# Mutating a nanobody against Salmonella TolA

The target was the cell envelope integrity protein TolA from Salmonella enterica.

Target sequence: MMMAGLKIFRLMPFFLFLLAGSSSAAGDEANETDIINYTKVLKITIKNTGGSVFNAYKGKSCVLKMHIARDGSLLGFSTESGTPDLCNKLSDVMHNIKKLPAPPSDAIYDKFRDTHLSFTP

Starting nanobody, numbered sequentially rather than by an antibody scheme: QVQLQESGGGLVQAGGSLRLSCAASGFTISTNIMGWYRQAPGKEREFVAWIFPSGRTIYADSVKGRFTISRDNAKNTVYLQMNSLKPEDTAVYYCARLDTGSDDGDQYWGQGTQVTVSS

A model of the two together, with the target as the first chain:
Amino acid sequence: MMMAGLKIFRLMPFFLFLLAGSSSAAGDEANETDIINYTKVLKITIKNTGGSVFNAYKGKSCVLKMHIARDGSLLGFSTESGTPDLCNKLSDVMHNIKKLPAPPSDAIYDKFRDTHLSFTP
Amino acid sequence: QVQLQESGGGLVQAGGSLRLSCAASGFTISTNIMGWYRQAPGKEREFVAWIFPSGRTIYADSVKGRFTISRDNAKNTVYLQMNSLKPEDTAVYYCARLDTGSDDGDQYWGQGTQVTVSS
């Protein structure tokens, strides 16, 4: 049984995908793989920085908004939603981060300079 | 079984060079994110370098311009060329693979190889 919101969801994503596909000059198929891989690098960097702090929160999640410079400098962050205790711990860990691994290309930077990350330790 | 075997560590004078190797078995390095971490005594483990399946690389600021990550896909081996070594580079160096197919973000680690840089 389909959800009630399908009309807007179907129209918007379908048209946006077509427009994005046609505007994706430069054949950025490899860039999509790099987007996925850079997301994994960001997640593991945060997880490793926190170490044992996150052990009590396995299976929980927190959405983290980040602003990242081209050189990987963390310009800002906020926790937006998720398990409150995990989000509080994640915020503490993020205050100790000055730099994340730099985006490996300008194309990746453009995708990640203002990004949301679902963090699940 | 996934295995990562580091080698090439040792004692070297400041300003010197070492090349670390990481022989991988049980999986193909060319389709995985591979990297190096290091851990100095009494300190947290820290990121050194990543190499993506595409060949793109990322370095920690403290090693940029001195260290180079590379790989030989035919030998299923990852390398870390370390030049202009400093006493601050003294650490156990670990080869790592990120789990490319899991939401839990598991890593596989090697046993580590000791690098000691004397002043």

Every structure and every effect on binding described here came from computation rather than experiment.

## R56Y and Q107K

The first mutant combined R56Y in CDR2 with Q107K in CDR3 and showed a large predicted loss of binding against its parent, the starting nanobody. In the parent, R56 formed a salt bridge with target D34 and lay against P104, while Q107 touched target I44 and hydrogen-bonded to N48.

The mutant could not be placed reliably on TolA. Tyrosine lacks the charge needed for a salt bridge, which may have mattered, but the effects of the two mutations could not be separated. Neither was kept.

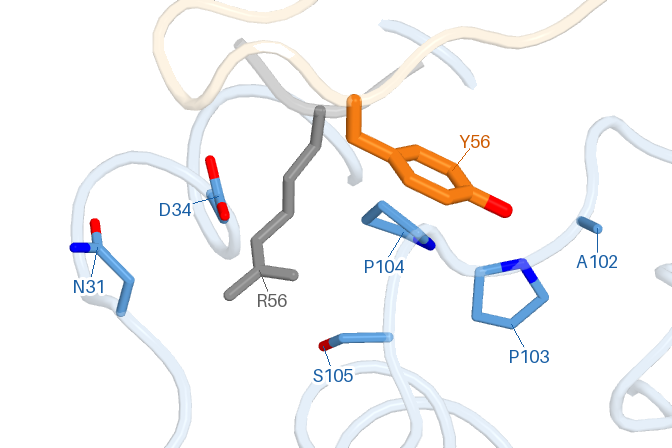
R56Y near target D34, P104 and S105, with the old side chain in gray, the new one in orange and target residues in blue. Dashes in these pictures mark polar contacts in a single prediction; only those that persist from model to model count as bonds in the text.

## I33F and I58M

Pairing I33F in CDR1 with I58M in CDR2 also brought a large predicted loss. Nanobody I33 had rested against target N37 and K40, and I58 against target Y38, P101 and P104. No dependable binding position emerged. A bulky ring or a flexible methionine may have fitted poorly where a branched side chain had sat, and the parent stayed unchanged.

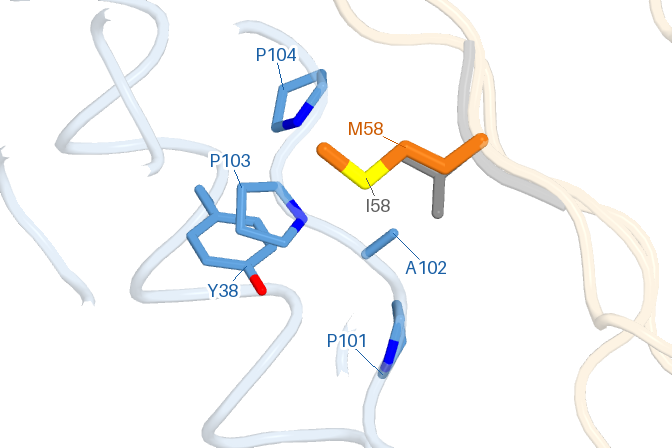
I58M, overlaid on the parent's pose, beside target Y38, P101 and P104.

## R56S and Q107A

With R56S and Q107A, the predicted loss was again large, and the pair was dropped. Serine could not reproduce the salt bridge to target D34, nor alanine the side-chain hydrogen bond to target N48. The modelled complex was too uncertain to read, so either mutation, or both, could have been responsible.

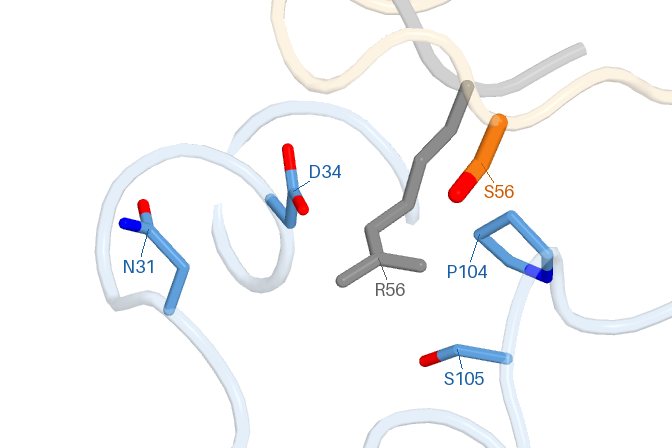
R56S near target N31, D34, P104 and S105.

## I33L

On its own, I33L gave a predicted gain. Isoleucine had contacted N37 and K40 on the target helix, whereas leucine kept only N37. Elsewhere, nanobody R56 picked up a contact with target S105.

Leucine has the same volume as isoleucine but branches farther from the backbone, so it may have let the neighboring loops settle more comfortably. The contacts alone offered no firm explanation. This mutant became the parent.

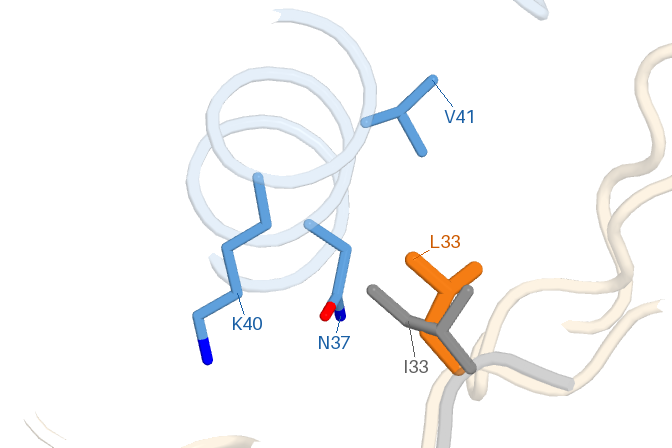
I33L beside target N37, K40 and V41.

## S54T and R56G

The CDR2 mutations S54T and R56G together produced a large predicted loss. Threonine preserved serine's hydrogen bond to target D34 and added some packing against it. Glycine made no lasting contact, giving up arginine's salt bridge to D34 and its contacts with target P104 and S105, and the nanobody shifted position. Removal of the arginine was the likelier cause, though it was not tested alone. Both mutations were discarded.

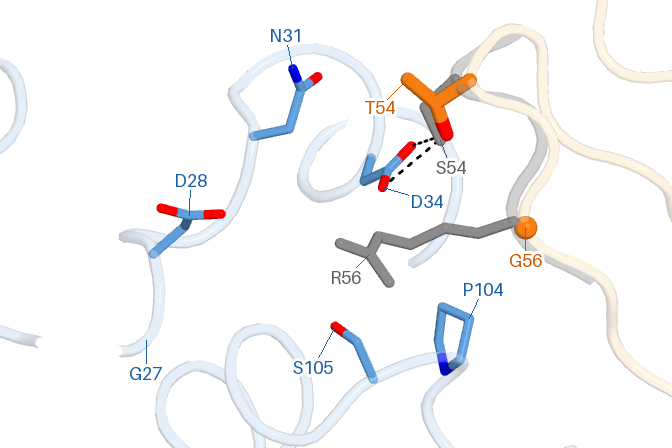
S54T and R56G near target N31, D34, P104 and S105.

## F52R

A large predicted loss followed F52R in CDR2. The phenylalanine ring had sat among target D34, N37, Y38, V41 and P104, spanning the helix and a proline-rich loop. With arginine, no credible arrangement was found. A flexible, charged side chain probably could not stand in for a flat ring in this partly nonpolar site, even with an acidic residue nearby. F52 stayed.

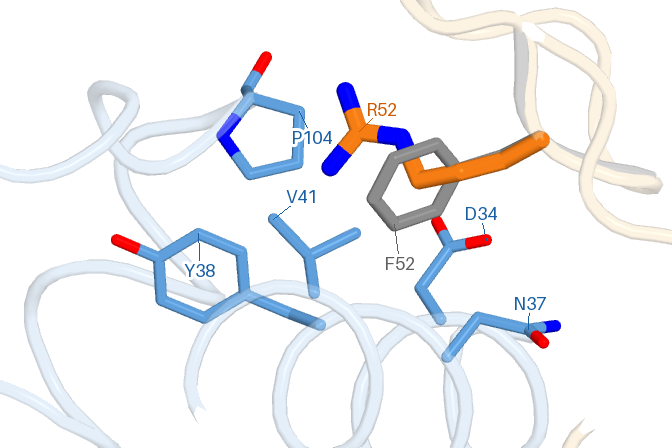
F52R, overlaid on the parent's pose, among target D34, N37, Y38, V41 and P104.

## I29V and D104G

Combining I29V in CDR1 with D104G in CDR3 yielded a predicted gain. Nanobody position 29 had no persistent contact with TolA before or after. D104 had only grazed target I44 in the parent, whereas G104 made a backbone hydrogen bond with target K47. Nanobody W50 also reached target P101, while framework D61 stopped packing against target K99.

Glycine permits backbone angles that other residues disfavor and may have helped CDR3 approach the helix, but an indirect effect of I29V remained possible. Both mutations were carried forward.

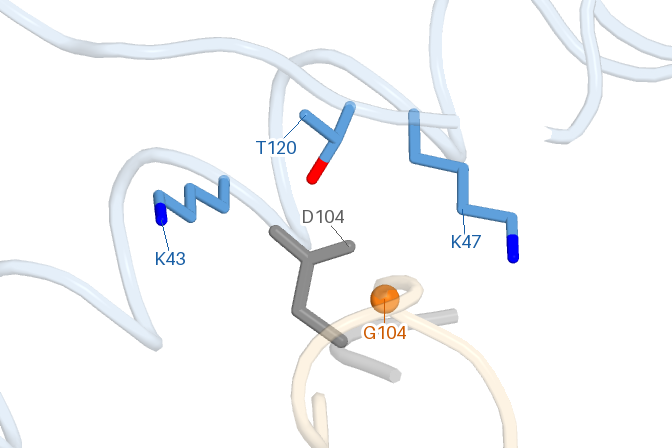
D104G near target K43, K47 and T120.

## L98A

L98A, at the base of CDR3, delivered a large predicted gain. Leucine had made only glancing contact with target I44, and alanine likewise just brushed target K40 and I44.

The clearer changes lay elsewhere. Nanobody D106 formed a salt bridge with target K47, W50 settled against target I44, and L33 regained contact with target N37. In exchange, W50 left target P101 and G104 lost its hydrogen bond to K47. Trimming a side chain that contributed little apparently let other residues sit better along the helix. L98A joined the parent.

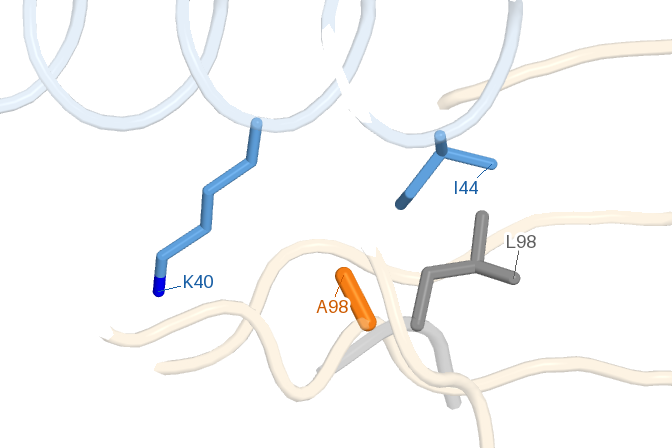
L98A facing target K40 and I44.

## D103L

The CDR3 mutation D103L left predicted binding essentially unchanged. Aspartate had skimmed target K47, T120 and P121, and leucine skimmed only T120. With so little engagement in this parent, exchanging a charge for a hydrophobic group seemed to make little difference. The mutation was not adopted.

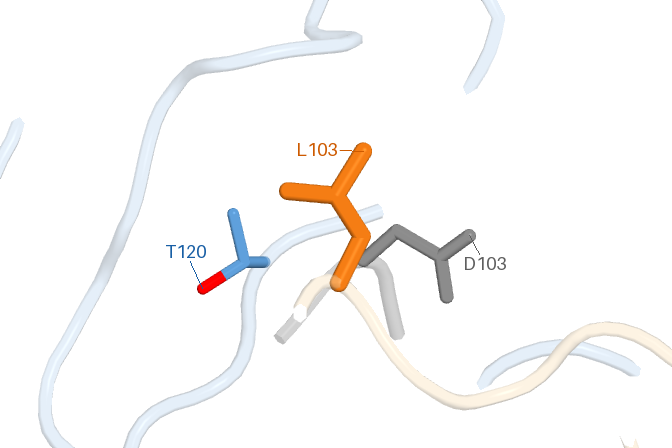
D103L beside target T120.

## G104S

G104S brought neither a predicted gain nor a loss. In the current parent, G104 hydrogen-bonded to target T120, main chain to main chain, while serine made a backbone hydrogen bond with target K47 instead. One bond plausibly compensated for the other, and glycine was retained.

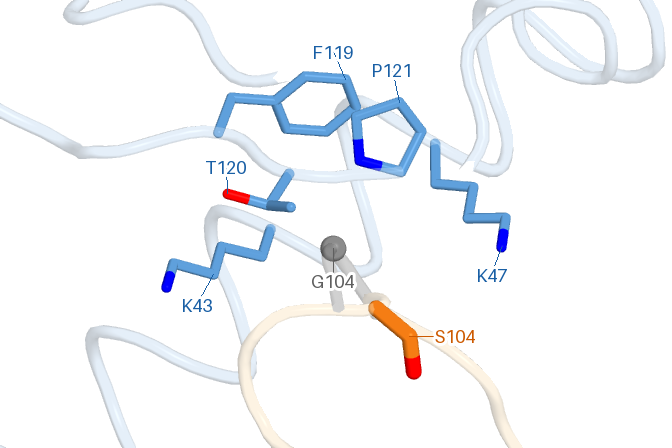
G104S near target K43, K47, F119 and T120.

## F52P and D106T

The mutant carrying F52P and D106T suffered a large predicted loss and was set aside. It lacked both the ring that had nestled against target Y38, V41 and P104 and the charge that had paired with target K47. Proline could also have distorted the CDR2 backbone. Without a trustworthy model of the complex, these possible costs could not be told apart.

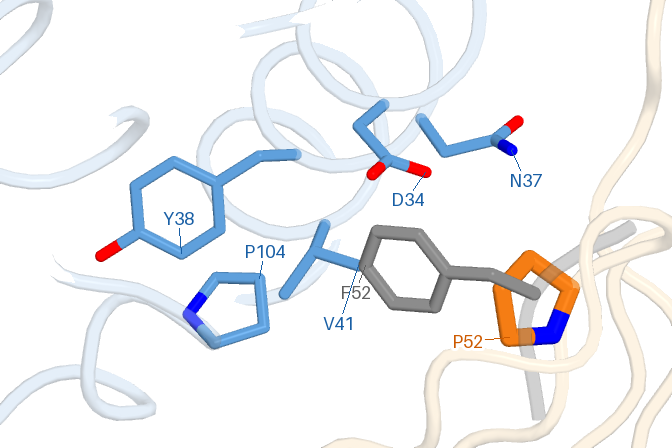
F52P among target D34, N37, Y38, V41 and P104.

## L33F

L33F caused a large predicted loss. Leucine had fitted against target N37 and V41, but with phenylalanine the nanobody had no well-defined position. The ring was probably too bulky for the space beside the helix, which suggested that it had also contributed to the result for I33F with I58M. The parent kept L33.

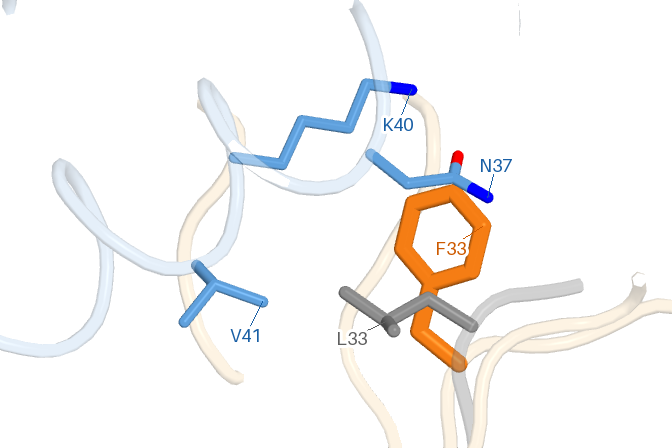
L33F beside target N37, K40 and V41.

## F52D

For F52D, the predicted loss was large, and no reliable complex was obtained. Aspartate was likely too small and polar to cover target Y38, V41 and P104 as the ring had, and it would have brought a negative charge close to target D34. Since both charges had now fared badly here, nonpolar packing looked like the main requirement. The mutant was discarded.

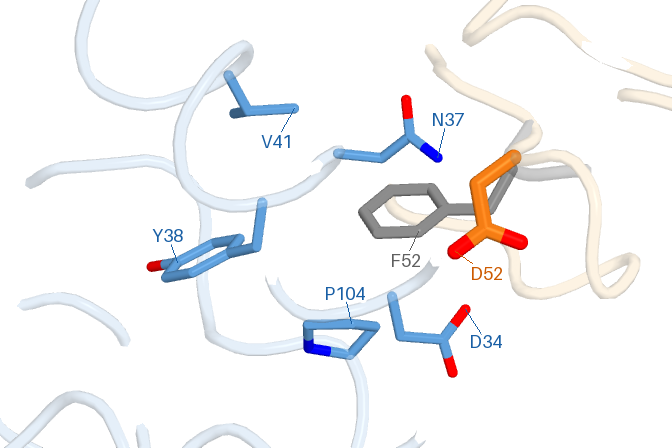
F52D, overlaid on the parent's pose, among target D34, Y38, V41 and P104.

## F52Y and T100W

Introducing F52Y together with T100W in CDR3 led to a large predicted loss, with the binding geometry unresolved. Tyrosine added a hydroxyl to a ring already surrounded by target D34, N37, Y38, V41 and P104. Tryptophan added considerable bulk where threonine had scarcely reached target K40. Either could have crowded the interface, so the pair did not show whether tyrosine alone was tolerable. Neither was kept.

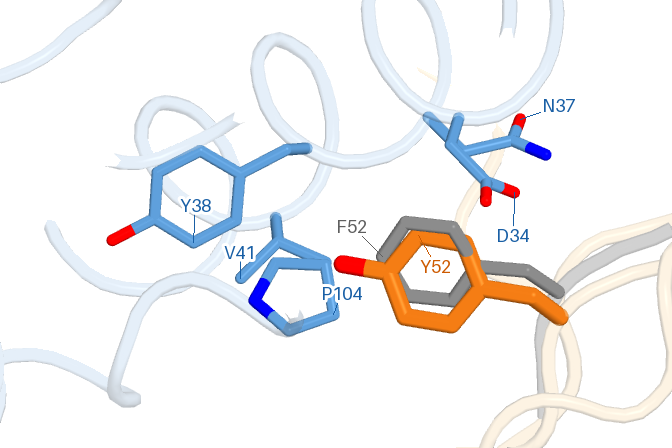
F52Y among target D34, N37, Y38, V41 and P104.

## W50M

Predicted binding held about level with W50M in CDR2. Tryptophan had covered target V41 and I44, while methionine reached only V41. Nanobody L33 also lost contact with target N37, and I58 with target Y38 and P101. The contacts did not explain why this cost so little, although a hydrophobic group against V41 may have been enough. W50 remained in the parent.

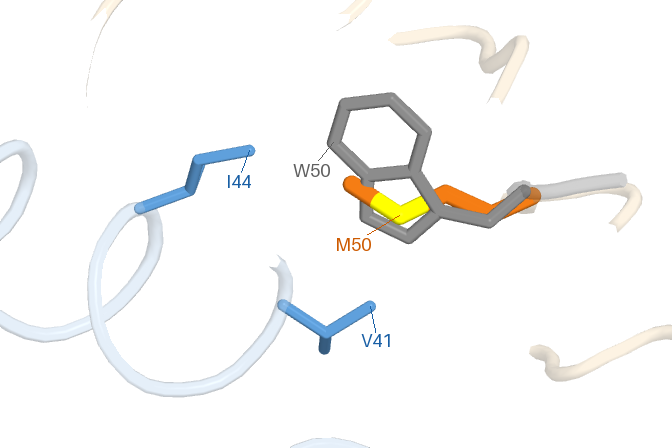
W50M facing target V41 and I44.

## L33Y

L33Y resulted in a large predicted loss and was not retained. Leucine's fit against target N37 and V41 gave way to a complex that could not be modelled with confidence. As with phenylalanine, the simplest reading was that this position had room for an aliphatic side chain but not an aromatic ring.

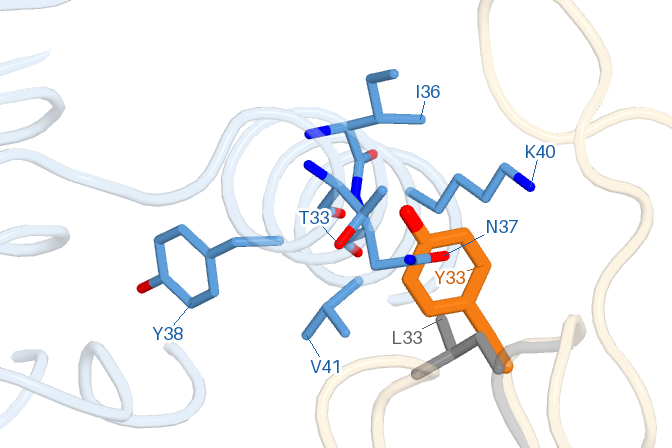
L33Y, overlaid on the parent's pose, near target N37, Y38, K40 and V41.

## Q107A

Made alone, Q107A produced a predicted gain. Glutamine had lain against target I44 and hydrogen-bonded to N48, whereas alanine only brushed I44. The nanobody framework engaged target N48 in its place: Y37 packed against it, and R45 formed hydrogen bonds with it, including a backbone bond.

The shorter side chain may have cleared the way for the framework. The result also pointed to R56S as the likelier problem in the earlier pairing with Q107A, although the parent had changed since then. Q107A was carried forward.

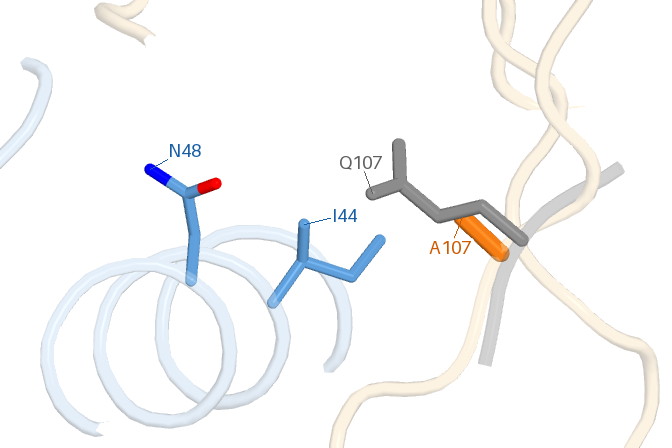
Q107A near target I44 and N48.

## P53Y

The CDR2 mutation P53Y registered a predicted loss. Proline had rested on target N37, while tyrosine reached target T33 and made a backbone hydrogen bond with N37. Meanwhile, nanobody R56 lost its contact with target S105, and A98 its contact with target K40. The new interactions apparently did not repay these losses, and proline's rigidity may also have helped shape the loop. P53 was kept.

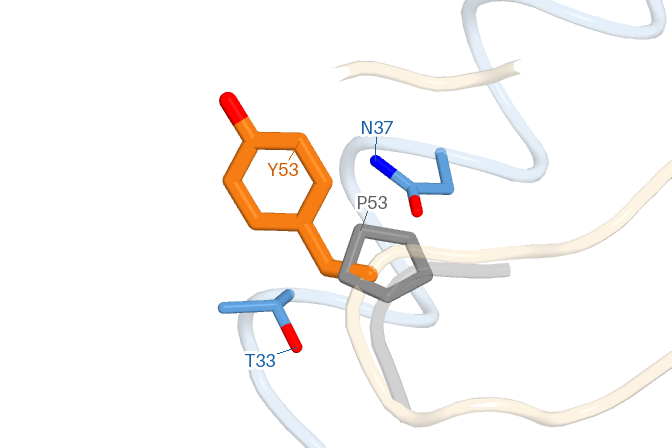
P53Y beside target T33 and N37.

## D103L and G105E

Together, D103L and G105E in CDR3 gave a predicted loss. In this parent, D103 formed a salt bridge with target K43 and a main-chain hydrogen bond with T120, whereas leucine simply leaned on T120. G105 had made only faint contacts. Glutamate took over the K43 salt bridge, lay against target K43, F119 and T120, and hydrogen-bonded to the T120 backbone.

Nanobody D99 gained a backbone hydrogen bond with target K40, but G104 lost its bond to T120 and Y37 its packing against target N48. Losing the main-chain pairing may have outweighed the additions. D103L had been neutral only in a parent where D103 was less engaged, so the blame could not be assigned to G105E alone. Neither mutation was adopted.

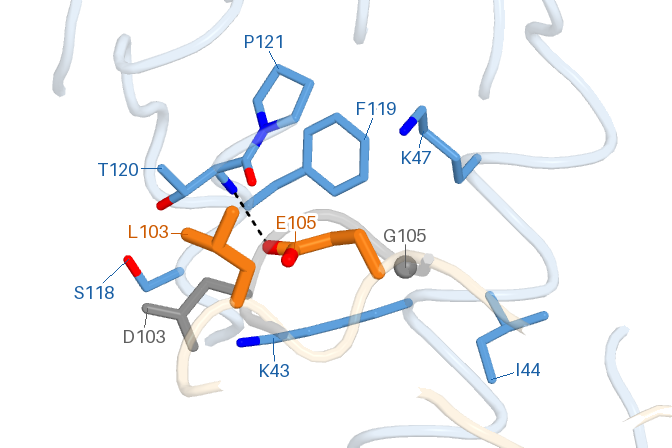
D103L and G105E near target K43, K47, F119 and T120.

## The combined mutations

The best design overall carried I29V, I33L, L98A, D104G and Q107A. It showed a large predicted gain over the starting nanobody, and its interface was modelled with confidence.

Final sequence: QVQLQESGGGLVQAGGSLRLSCAASGFTVSTNLMGWYRQAPGKEREFVAWIFPSGRTIYADSVKGRFTISRDNAKNTVYLQMNSLKPEDTAVYYCARADTGSDGGDAYWGQGTQVTVSS

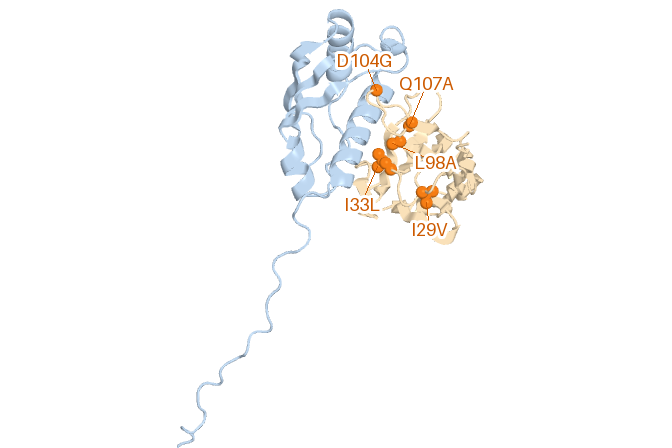
The whole final complex, with TolA in pale blue, the nanobody in pale orange and side chains that differ from the start as orange spheres.

## What the predictions favored against TolA

The predictions favored a hydrophobic center covering the target helix around V41 and the loop containing P101 and P104. Nanobody F52 spanned the two, supported by F47, W50 and I58. Leucine was the preferred side chain tried at position 33, proline outperformed tyrosine at 53, and methionine served about as well as tryptophan at 50.

Around that center, the favored design matched the target's polar groups. Nanobody S54 and the positive R56 engaged target D34, while the acidic D61, D103 and D106 paired with target K99, K43 and K47, respectively. Alanines at nanobody positions 98 and 107 appeared to make room for other contacts, including those of framework Y37 and R45 with target N48. Glycine or serine suited position 104, and in the final design the backbones of D103 and G104 bonded to target T120.

The predictions argued against aromatic rings at nanobody position 33 and against either charge at 52. Less directly, because the evidence came from paired mutations, they also discouraged replacing R56 or disturbing the main-chain pairing with target T120. Extra bulk and new local contacts were not enough for a predicted gain, whereas small side chains at 98 and 107 improved predicted binding while making little contact themselves.